Interviewer: How does the starting antibody Fv sit on its target, the protein with UniProt accession O58714?

Target: MRVDLNSDLGESFGRYKLGLDEEVMKYITSANVACGWHAGDPLVMRKTVRLAKENDVQVGAHPGYPDLMGFGRRYMKLTPEEARNYILYQVGALYAFAKAEGLELQHVKPHGALYNAMVKEEDLARAVIEGILDFDKDLILVTLSNSRVADIAEEMGLKVAHEVFADRAYNPDGTLVPRGRPGAVIEDKEEIAERVISMVKDGGIRAINGEWVDLKVDTICVHGDNPKAVEITSYIRKVLEEEGVKIVPMKEFI

Starting design: VH: EVQLLESGGGLVQPGGSLRLSCAASGFTFSDYAMSWVRQAPGKGLEWVSSISGRGGKTYYADSVKGRFTISRDNSKNTLYLQMNSLRAEDTAVYYCAKDLRYYPSGDFDYWGQGTTVTVSS VL: QAVLTQPASLSASPGASASLTCTLRSGINVGTYYIYWYQQKPGSPPQYLLRYKSDSDKQQGSGVPSRFSGSKDASANAGILLISGLQSEDEADYYCMIWHSYAWVFGGGTKLTVL

Predicted structure:
């Protein structure tokens, strides 16, 4: 069994520091680097790409809504043309720093409200996928496991990594329970470990109402926001290795 | 060949305690959830408790919650049920059951022969 | 009201079919549940037969003959175990089970007699 571990990084900007990028980078295989619209800036982007290079972590673009104030977590209605070109712009911007460090991009993972909106809006999903294809047809889209977005990307000839979340409750239909709802976020590291093992070994998890949800598992989202999140990320990696799961970048098996 | 061998049953007075064991062989024990299911004389099946492959997640029937504790020792390939504050209605054959999945899924593909617990004054 | 209700007994002839029902109480919709089925012969532990949610989401137990199948009757709010080509060895108690409210819940069982 093989799985990728991904994390959102490069989210500092200006004088503000967000996350423990240096610490979490030790435990992941894929870095989702903020592209300067919801978080990050050119100096942070360059630094984060270099940090990933130093740790043999694959680099992907983490494009989002143009909403620094809201960290890209507020829905914005976009035309298909806006969505397509916003993605192309942000991917290209991150690629510039990857190229400057002698790297190629592995993947694109949309951020926050954009990620969630694509699950619900097929026209938006197609536009985002078109933006990725305009840049490089060999990039991998990271999206919610077994989602309609994953199906659309495959139909359009874009490679897909199915993403799961061990620290988030699922609805019976395979969507994530919105943050802020009771039980939406799992914080206990032993419960998170049990969930990640079930996702990898059983190909699924119990939803918040107890129903079984089938999941395809290519990559697991992990966090580095604070010391506890880094501890949980380290523990997830340890537990997967103890269970005989190989942790490798998604490009090695997608 | 998968084998599950329960032990630890017997006669006990109300309010007493027993610890049931289930020795497992023929499969990688830690890869699978395990459960206890009981059957009172002449009655149907009643689920008692379940535990995930590493033991990090447990579930209990309301009728035993707070009185029974499920556990496992993966180094000994053994499942346990600690039963405290026993009542007459706990009288049953207790079966050890293997799940098809790491997380309790209800696909109990192999069962032991059971061990009898009798709670009587 | 019991979560699952099964008839206490059912009789059928060898070679015929038997349709065993497992009715969920009102307020619980059969359409959203996996229905698990177990067979128990006298003096033996139960054996897993199959689970059924839909025709695209079902599983047969290892070594269980294809003449055992699951389905649902949405109008009756019931899971169904169909046993076709009945053999004398199919005489047993049959239990349904669901995951409900963080618990496995068994039905009361149906004693199938093959005459």
């Amino acid at each position: 069994m093989r799985v990728d571990l991904n994390s959102d990084l490069g989210e500092s900007f200006g004088r503000y520091k967000l996350g423990l990028d240096e610490e979490v980078m030790k435990y992941i295989t894929s870095a989702n680097v903020a592209c300067g619209w919801h978080a990050g800036d050119p100096l942070v982007m360059r630094k984060t790409v270099r940090l990933a290079k130093e740790n043999d972590v694959q680099v992907g673009a983490h494009p989002g809504y143009p909403d620094l104030m809201g960290f890209g977590r507020r829905y914005m209605k976009l035309t298909p043309e806006e969505a397509r070109n916003y993605i192309l712009y942000q991917v290209g911007a991150l690629y510039a720093f990857a190229k400057a460090e002698g790297l190629e991009l592995q993947h694109v993972k949309p951020h926050g409200a954009l990620y969630n909106a694509m699950v619900k809006e097929e026209d938006l999903a197609r536009a985002v996928i078109e933006g990725i294809l305009d840049f490089d047809k060999d990039l991998i889209l990271v999206t919610l496991s077994n989602s309609r977005v994953a199906d659309i990307a495959e139909e359009m000839g874009l490679k897909v990594a199915h993403e799961v979340f061990a620290d988030r409750a699922y609805n019976p239909d395979g969507t994530l329970v919105p943050r802020g709802r009771p039980g939406a976020v799992i914080e206990d590291k032993e419960e998170i470990a049990e969930r990640v093992i079930s996702m990898v070994k059983d190909g699924g998890i119990r939803a918040i109402n107890g129903e079984w949800v089938d999941l395809k598992v290519d990559t697991i989202c992990v966090h580095g926001d604070n010391p506890k999140a880094v501890e949980i990320t380290s523990y997830i990696r340890k537990v997967l290795e103890e269970e005989g799961v190989k942790i490798v970048p998604m490009k090695e098996f997608i | 060949e998968v084998q599950l061998l329960e032990s630890g049953g017997g006669l006990v007075q109300p309010g007493g305690s027993l610890r049931l064991s289930c020795a497992a062989s023929g499969f990688t024990f830690s890869d699978y959830a395990m459960s206890w299911v009981r059957q009172a004389p002449g009655k149907g099946l009643e689920w008692v408790s379940s535990i995930s492959g590493r033991g990090g997640k447990t579930y209990y029937a309301d009728s035993v919650k707070g009185r029974f504790t499920i556990s496992r020792d993966n180094s000994k390939n053994t499942l346990y049920l600690q039963m405290n504050s026993l009542r007459a209605e706990d009288t049953a054959v207790y079966y050890c059951a293997k799940d098809l999945r790491y997380y309790p899924s209800g696909d109990f593909d192999y069962w032991g022969q059971g061990t009898t617990v009798t709670v009587s004054s | 009201q019991a979560v699952l209700t099964q008839p206490a007994s059912l009789s059928a002839s060898p070679g015929a079919s038997a349709s065993l029902t497992c009715t969920l109480r009102s307020g619980i919709n059969v359409g959203t549940y996996y229905i698990y089925w177990y067979q128990q012969k006298p003096g033996s532990p139960p054996q897993y037969l199959l689970r059924y949610k839909s025709d695209s989401d079902k599983q047969q137990g290892s070594g269980v003959p294809s003449r055992f199948s699951g389905s649902k009757d949405a109008s009756a709010n019931a899971g169904i175990l169909l046993i076709s080509g009945l053999q004398s060895e199919d005489e047993a108690d049959y239990y349904c089970m669901i995951w409900h409210s963080y618990a496995w819940v068994f039905g009361g069982g149906t004693k199938l007699t093959v005459l």

Designer: Every structure here is modelled, and every outcome is a prediction, not a measurement. Binder residues are labelled heavy or light, and numbering runs sequentially along each chain.

Heavy Arg101, Tyr102 and Tyr103 in CDR-H3 lie against the target helix bearing Glu194 to Asp202. Salt bridges join heavy Asp31 to target Lys201, heavy Arg54 to target Glu242 and Glu243, and light Lys53 to target Glu211.

Interviewer: The first step changes heavy aspartate 107 to tyrosine and light tyrosine 34 to glutamate. The aspartate has no lasting target contact; the tyrosine, in CDR-L1, grazes target Trp212. What happens to affinity?

Designer: Predicted affinity stays about the same, so neither is kept. Heavy Tyr107 gains no contact, and light Glu34 still only grazes Trp212.

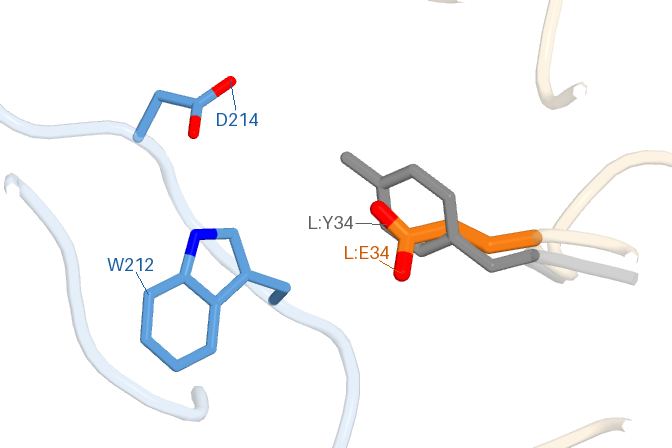
Light tyrosine 34 (gray) to glutamate (orange), with target Trp212 and Asp214 (blue). Dashes in these pictures mark polar contacts in a single prediction; the text follows the consensus of the predictions, so the two can differ.

Interviewer: Take that pair plus light serine 101 to arginine, at a noncontacting CDR-L3 position. Does the complex tighten or loosen?

Designer: The modelled complex loosens. Comparison with the previous step implicates the arginine, though it makes no contact that explains why.

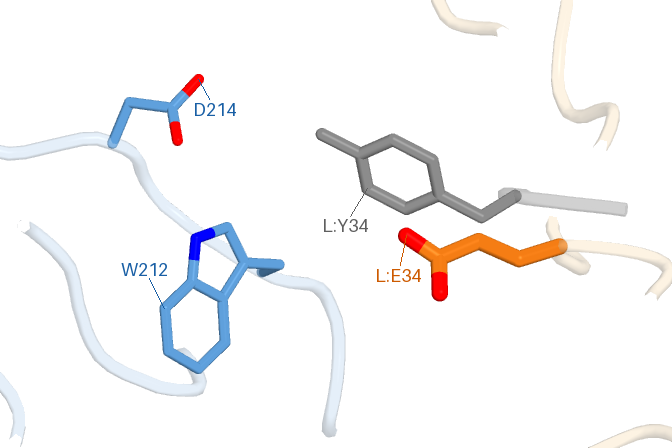
Light tyrosine 34 to glutamate, with target Trp212 and Asp214.

Interviewer: Next come heavy arginine 101 to serine, tyrosine 102 to arginine and proline 104 to glutamate. On the target, the original arginine meets Asp202 and Trp212, the tyrosine spans Glu194 to Asp202, and the proline's backbone hydrogen-bonds to Arg206. How does the interaction change?

Designer: The predicted interaction is greatly diminished, with no reliable placement of the binder. Together, these substitutions probably dismantle the central packing.

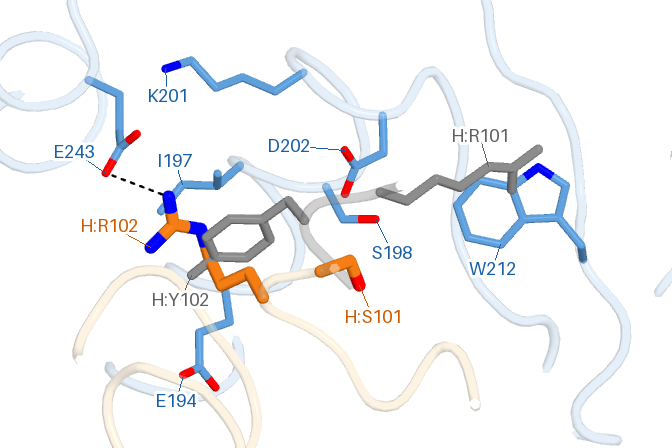
Heavy tyrosine 102 to arginine and arginine 101 to serine, with target Glu194, Lys201, Asp202 and Trp212.

Interviewer: Heavy Tyr103 rests against target Ser198 and Arg206. Does heavy tyrosine 103 to tryptophan, with light tyrosine 34 to glutamate, hold the target more firmly?

Designer: No, about as firmly in the prediction, so the start stands. The tryptophan lies against target Glu194, Arg195, Ser198 and Ile205. Target Arg206 gains a salt bridge with light Glu34, but loses its bond to heavy Pro104 and sits near the positive heavy Arg101. Gains and losses may cancel.

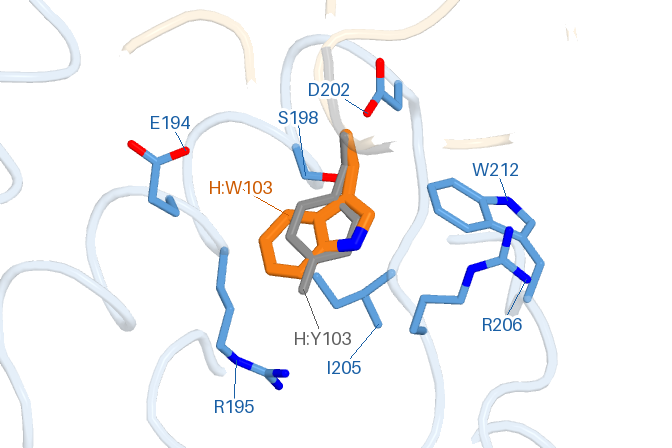
Heavy tyrosine 103 to tryptophan, with target Glu194, Arg195, Ser198, Ile205 and Arg206.

Interviewer: Light His100 has no stable target contact. What does light histidine 100 to tyrosine, alongside light tyrosine 34 to glutamate, do to affinity?

Designer: It reduces predicted affinity. Neither gains a contact, while heavy Arg54, Gly56 and Tyr102 lose contacts with target Glu242, Glu194 and Ser198, respectively. The pair may shift how the heavy chain sits.

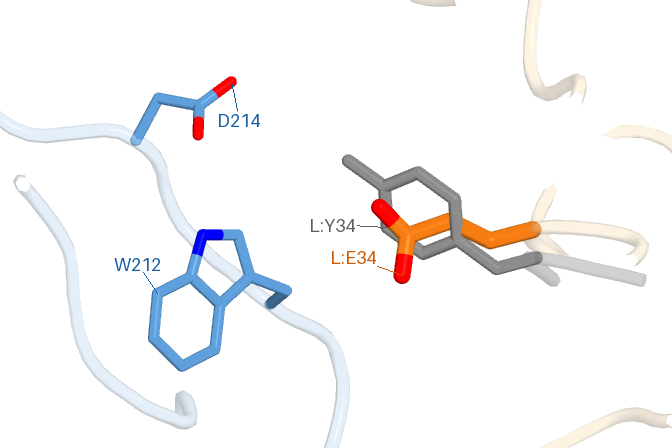
Light tyrosine 34 to glutamate, with target Trp212 and Asp214.

Interviewer: Suppose heavy serine 35 to histidine, at a noncontacting CDR-H1 position, joins heavy aspartate 107 to tyrosine and light tyrosine 34 to glutamate. Tighter or looser?

Designer: The modelled complex tightens, making this the best design so far. No contact appears, and heavy Pro104 loses its bond to target Arg206. Only the histidine distinguishes this from the first step, so it helps in this combination, perhaps by supporting the binding loops.

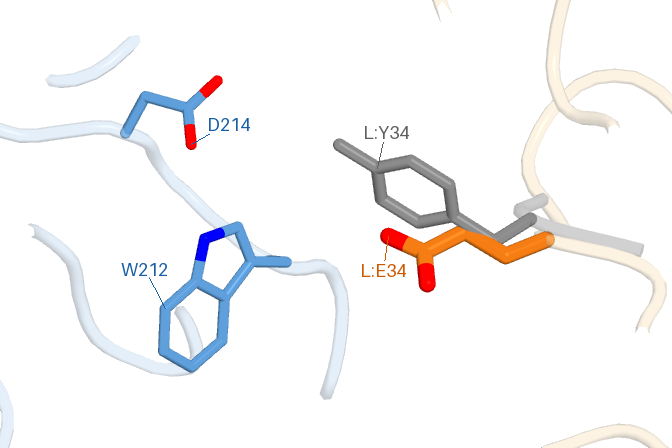
Light tyrosine 34 to glutamate, with target Trp212 and Asp214.

Interviewer: From that design, how do light histidine 100 to proline, serine 101 to aspartate and tyrosine 102 to serine alter the interaction? None of the old residues steadily touches the target.

Designer: The computed interaction is essentially unaltered, so they are dropped. They make no contacts themselves. Light Trp99 reaches target Gly210 and light Glu34 pairs with target Arg206, possibly offset by that arginine's closeness to heavy Arg101.

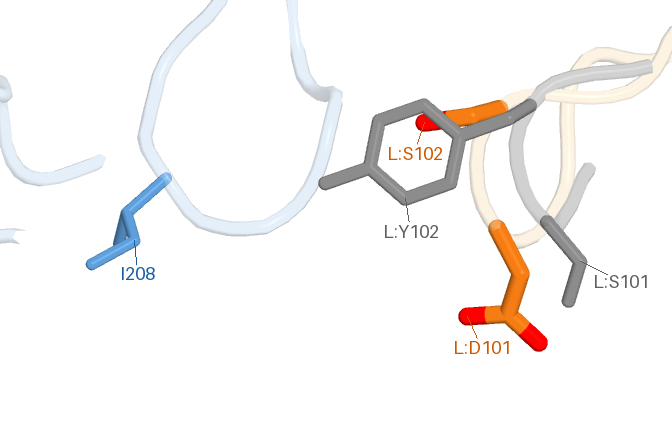
Light serine 101 to aspartate and tyrosine 102 to serine, with target Ile208.

Interviewer: Does light serine 101 to aspartate alone hold the target more firmly than the best design so far?

Designer: Yes, slightly more firmly in the prediction, and it carries forward. The aspartate finds no partner, so contacts leave the gain unexplained.

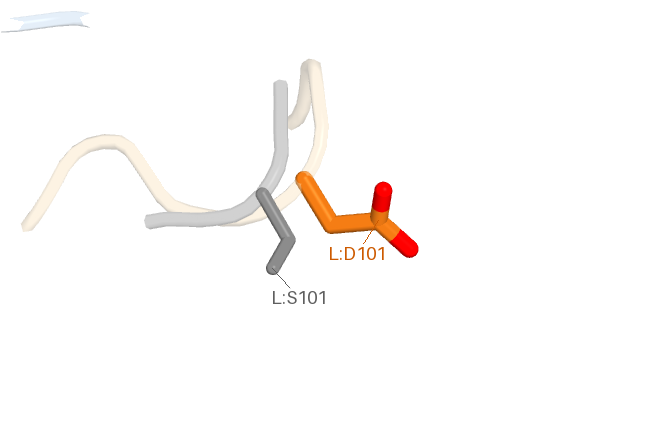
Light serine 101 to aspartate, with no target residue near enough to draw.

Interviewer: Heavy Ser105 brushes target Arg206, and light Lys53 pairs with target Glu211. What do heavy serine 105 to threonine, light lysine 53 to arginine and light aspartate 101 to serine do to affinity?

Designer: They reduce predicted affinity. Yet the threonine presses against target Trp212, and the arginine keeps the salt bridge while adding packing. The bulkier side chains may fit less comfortably, but no single substitution can be blamed.

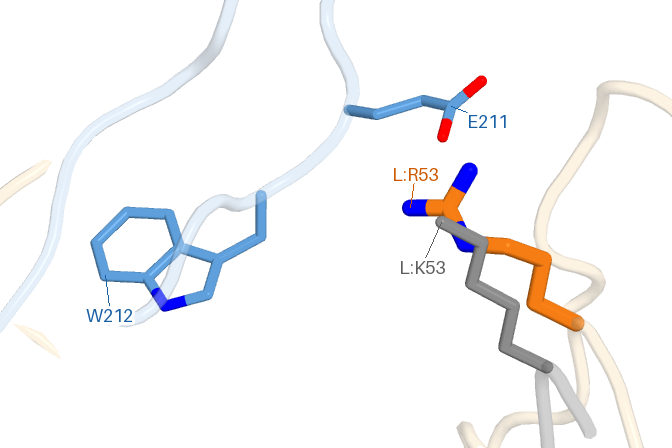
Light lysine 53 to arginine, with target Glu211 and Trp212.

Interviewer: Light Thr32 skims target Glu211, and light Tyr102 has no lasting contact. Do light threonine 32 to asparagine and tyrosine 102 to aspartate tighten or loosen the complex?

Designer: They tighten the modelled complex slightly, and both are kept. Contacts stay the same and offer no explanation.

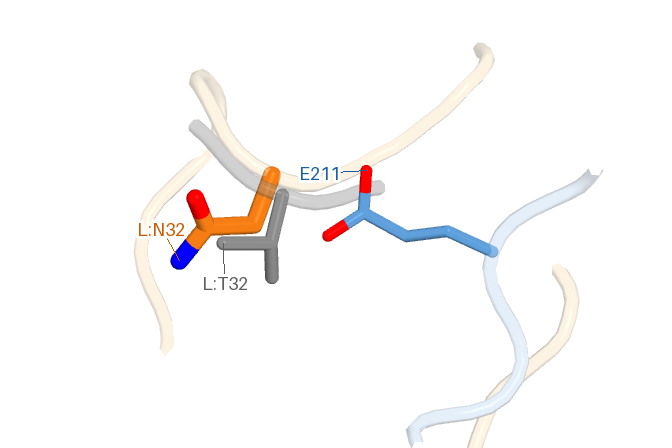
Light threonine 32 to asparagine, with target Glu211.

Interviewer: How do heavy tyrosine 59 to tryptophan, light asparagine 32 to threonine and light aspartate 102 to serine alter the interaction? Only the asparagine touches the target, faintly, at Glu211.

Designer: The predicted interaction is diminished. The new residues add no contacts. Heavy Arg54 settles against target Ile197 and loses its salt bridges to Glu242 and Glu243, which may outweigh heavy Pro104 regaining its bond to target Arg206.

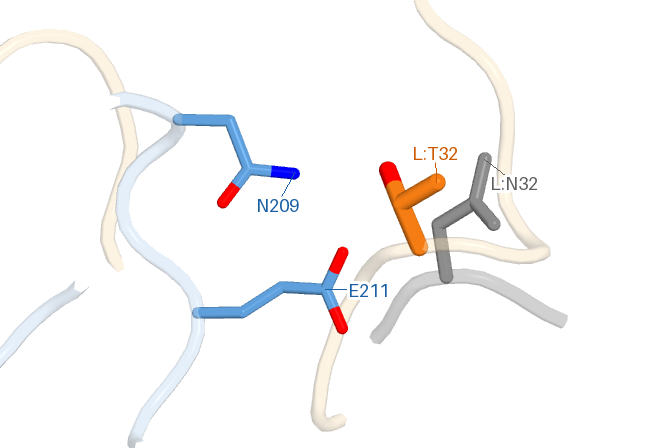
Light asparagine 32 to threonine, with target Asn209 and Glu211.

Interviewer: Does reverting just the noncontacting light aspartate 101 to serine hold the target more firmly?

Designer: No, about as firmly in the model, so the aspartate stays. The serine makes no contact, though heavy Arg54 reaches target Ile197 and heavy Pro104 bonds to target Arg206. The aspartate's earlier benefit seems marginal or dependent on its neighbours.

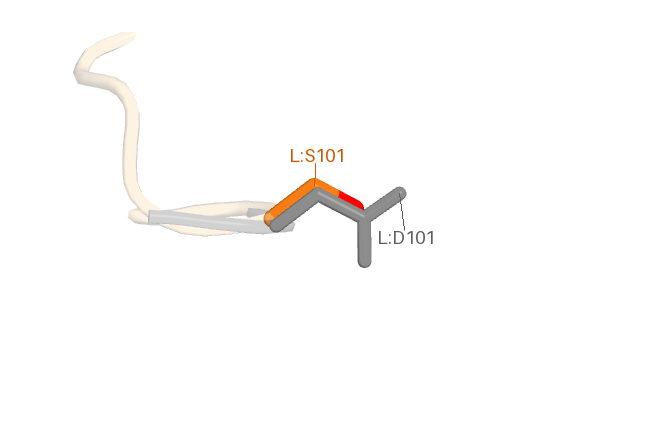
Light aspartate 101 to serine, with no target residue near enough to draw.

Interviewer: Heavy Arg101 still meets target Asp202 and Trp212, heavy Tyr102 lies along the helix, and light Trp104 grazes target Arg206. What do heavy arginine 101 to glutamine, heavy tyrosine 102 to histidine and light tryptophan 104 to glutamate do to affinity?

Designer: Predicted affinity falls sharply, and no dependable binding arrangement emerges. The smaller side chains may fail to cover the helix or support the loops, but their effects cannot be separated.

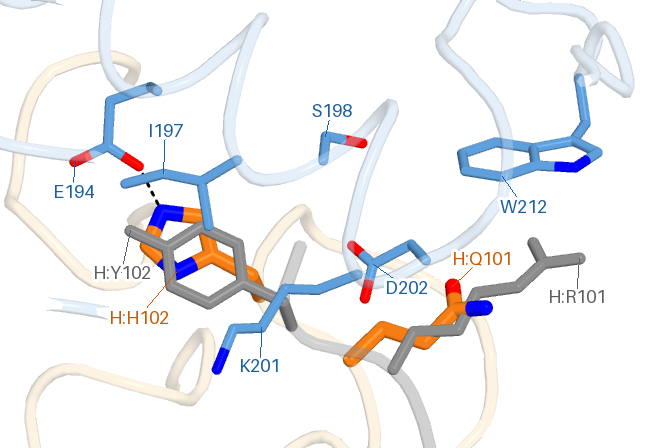
Heavy tyrosine 102 to histidine and arginine 101 to glutamine, with target Glu194, Lys201, Asp202 and Trp212.

Interviewer: Consider light asparagine 32 to threonine, aspartate 102 to asparagine and alanine 103 to serine, where only position 32 brushes the target, at Glu211. Tighter or looser?

Designer: Neither; the modelled complex holds about as well, and they are not kept. Their contacts are unchanged, although heavy Arg54 picks up target Ile197. These peripheral positions seem tolerant of modest changes.

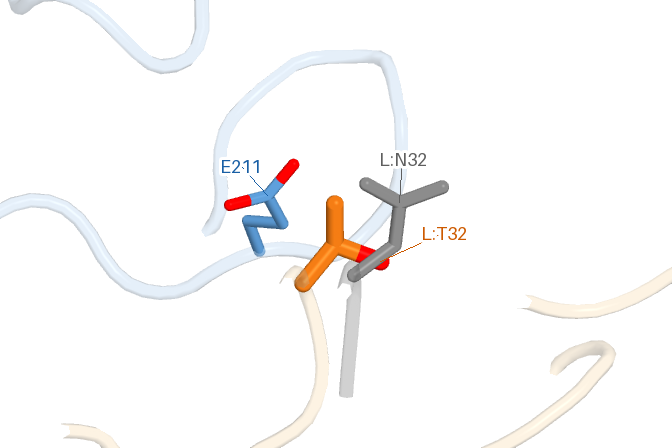
Light asparagine 32 to threonine, with target Glu211.

Interviewer: Which design is best overall?

Designer: The one carrying heavy His35 and Tyr107 with light Asn32, Glu34, Asp101 and Asp102. It is predicted to bind far better than the start, with a confidently modelled interface.

Final design: VH: EVQLLESGGGLVQPGGSLRLSCAASGFTFSDYAMHWVRQAPGKGLEWVSSISGRGGKTYYADSVKGRFTISRDNSKNTLYLQMNSLRAEDTAVYYCAKDLRYYPSGYFDYWGQGTTVTVSS VL: QAVLTQPASLSASPGASASLTCTLRSGINVGNYEIYWYQQKPGSPPQYLLRYKSDSDKQQGSGVPSRFSGSKDASANAGILLISGLQSEDEADYYCMIWHDDAWVFGGGTKLTVL

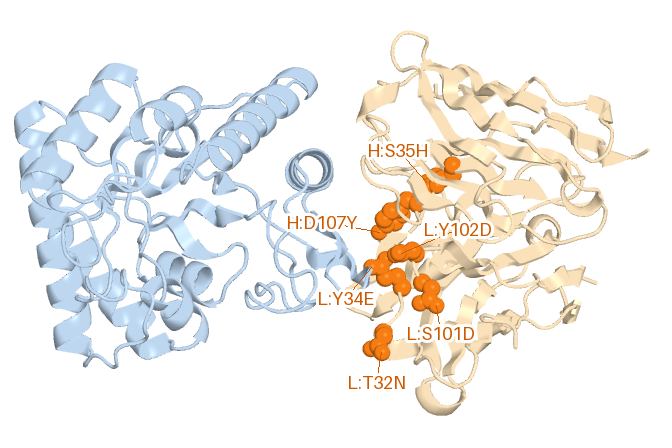
The final complex, with the target pale blue, the binder pale orange and the substituted side chains as orange spheres.

Interviewer: What does this target want from a binder?

Designer: The predictions favor keeping an aromatic core, with heavy Tyr102 along target Glu194, Ile197 and Lys201, and heavy Tyr103 against Ser198, where tryptophan also seems tolerated. Beside them, the long heavy Arg101 covers target Asp202 and Trp212, and light Trp99 rests on target Arg206.

Around that core, they favor complementary charges: heavy Arg54 for target Glu242 and Glu243, heavy Asp31 for target Lys201, and light Lys53 for target Glu211. The small heavy Ser52 and Gly56 supply hydrogen bonds to target Glu194.

The predicted gains arise outside the main contacts, most clearly with histidine at heavy 35. The predictions argue against replacing heavy Arg101 and Tyr102 together, placing arginine at light 101, or assuming that extra contacts mean a better design.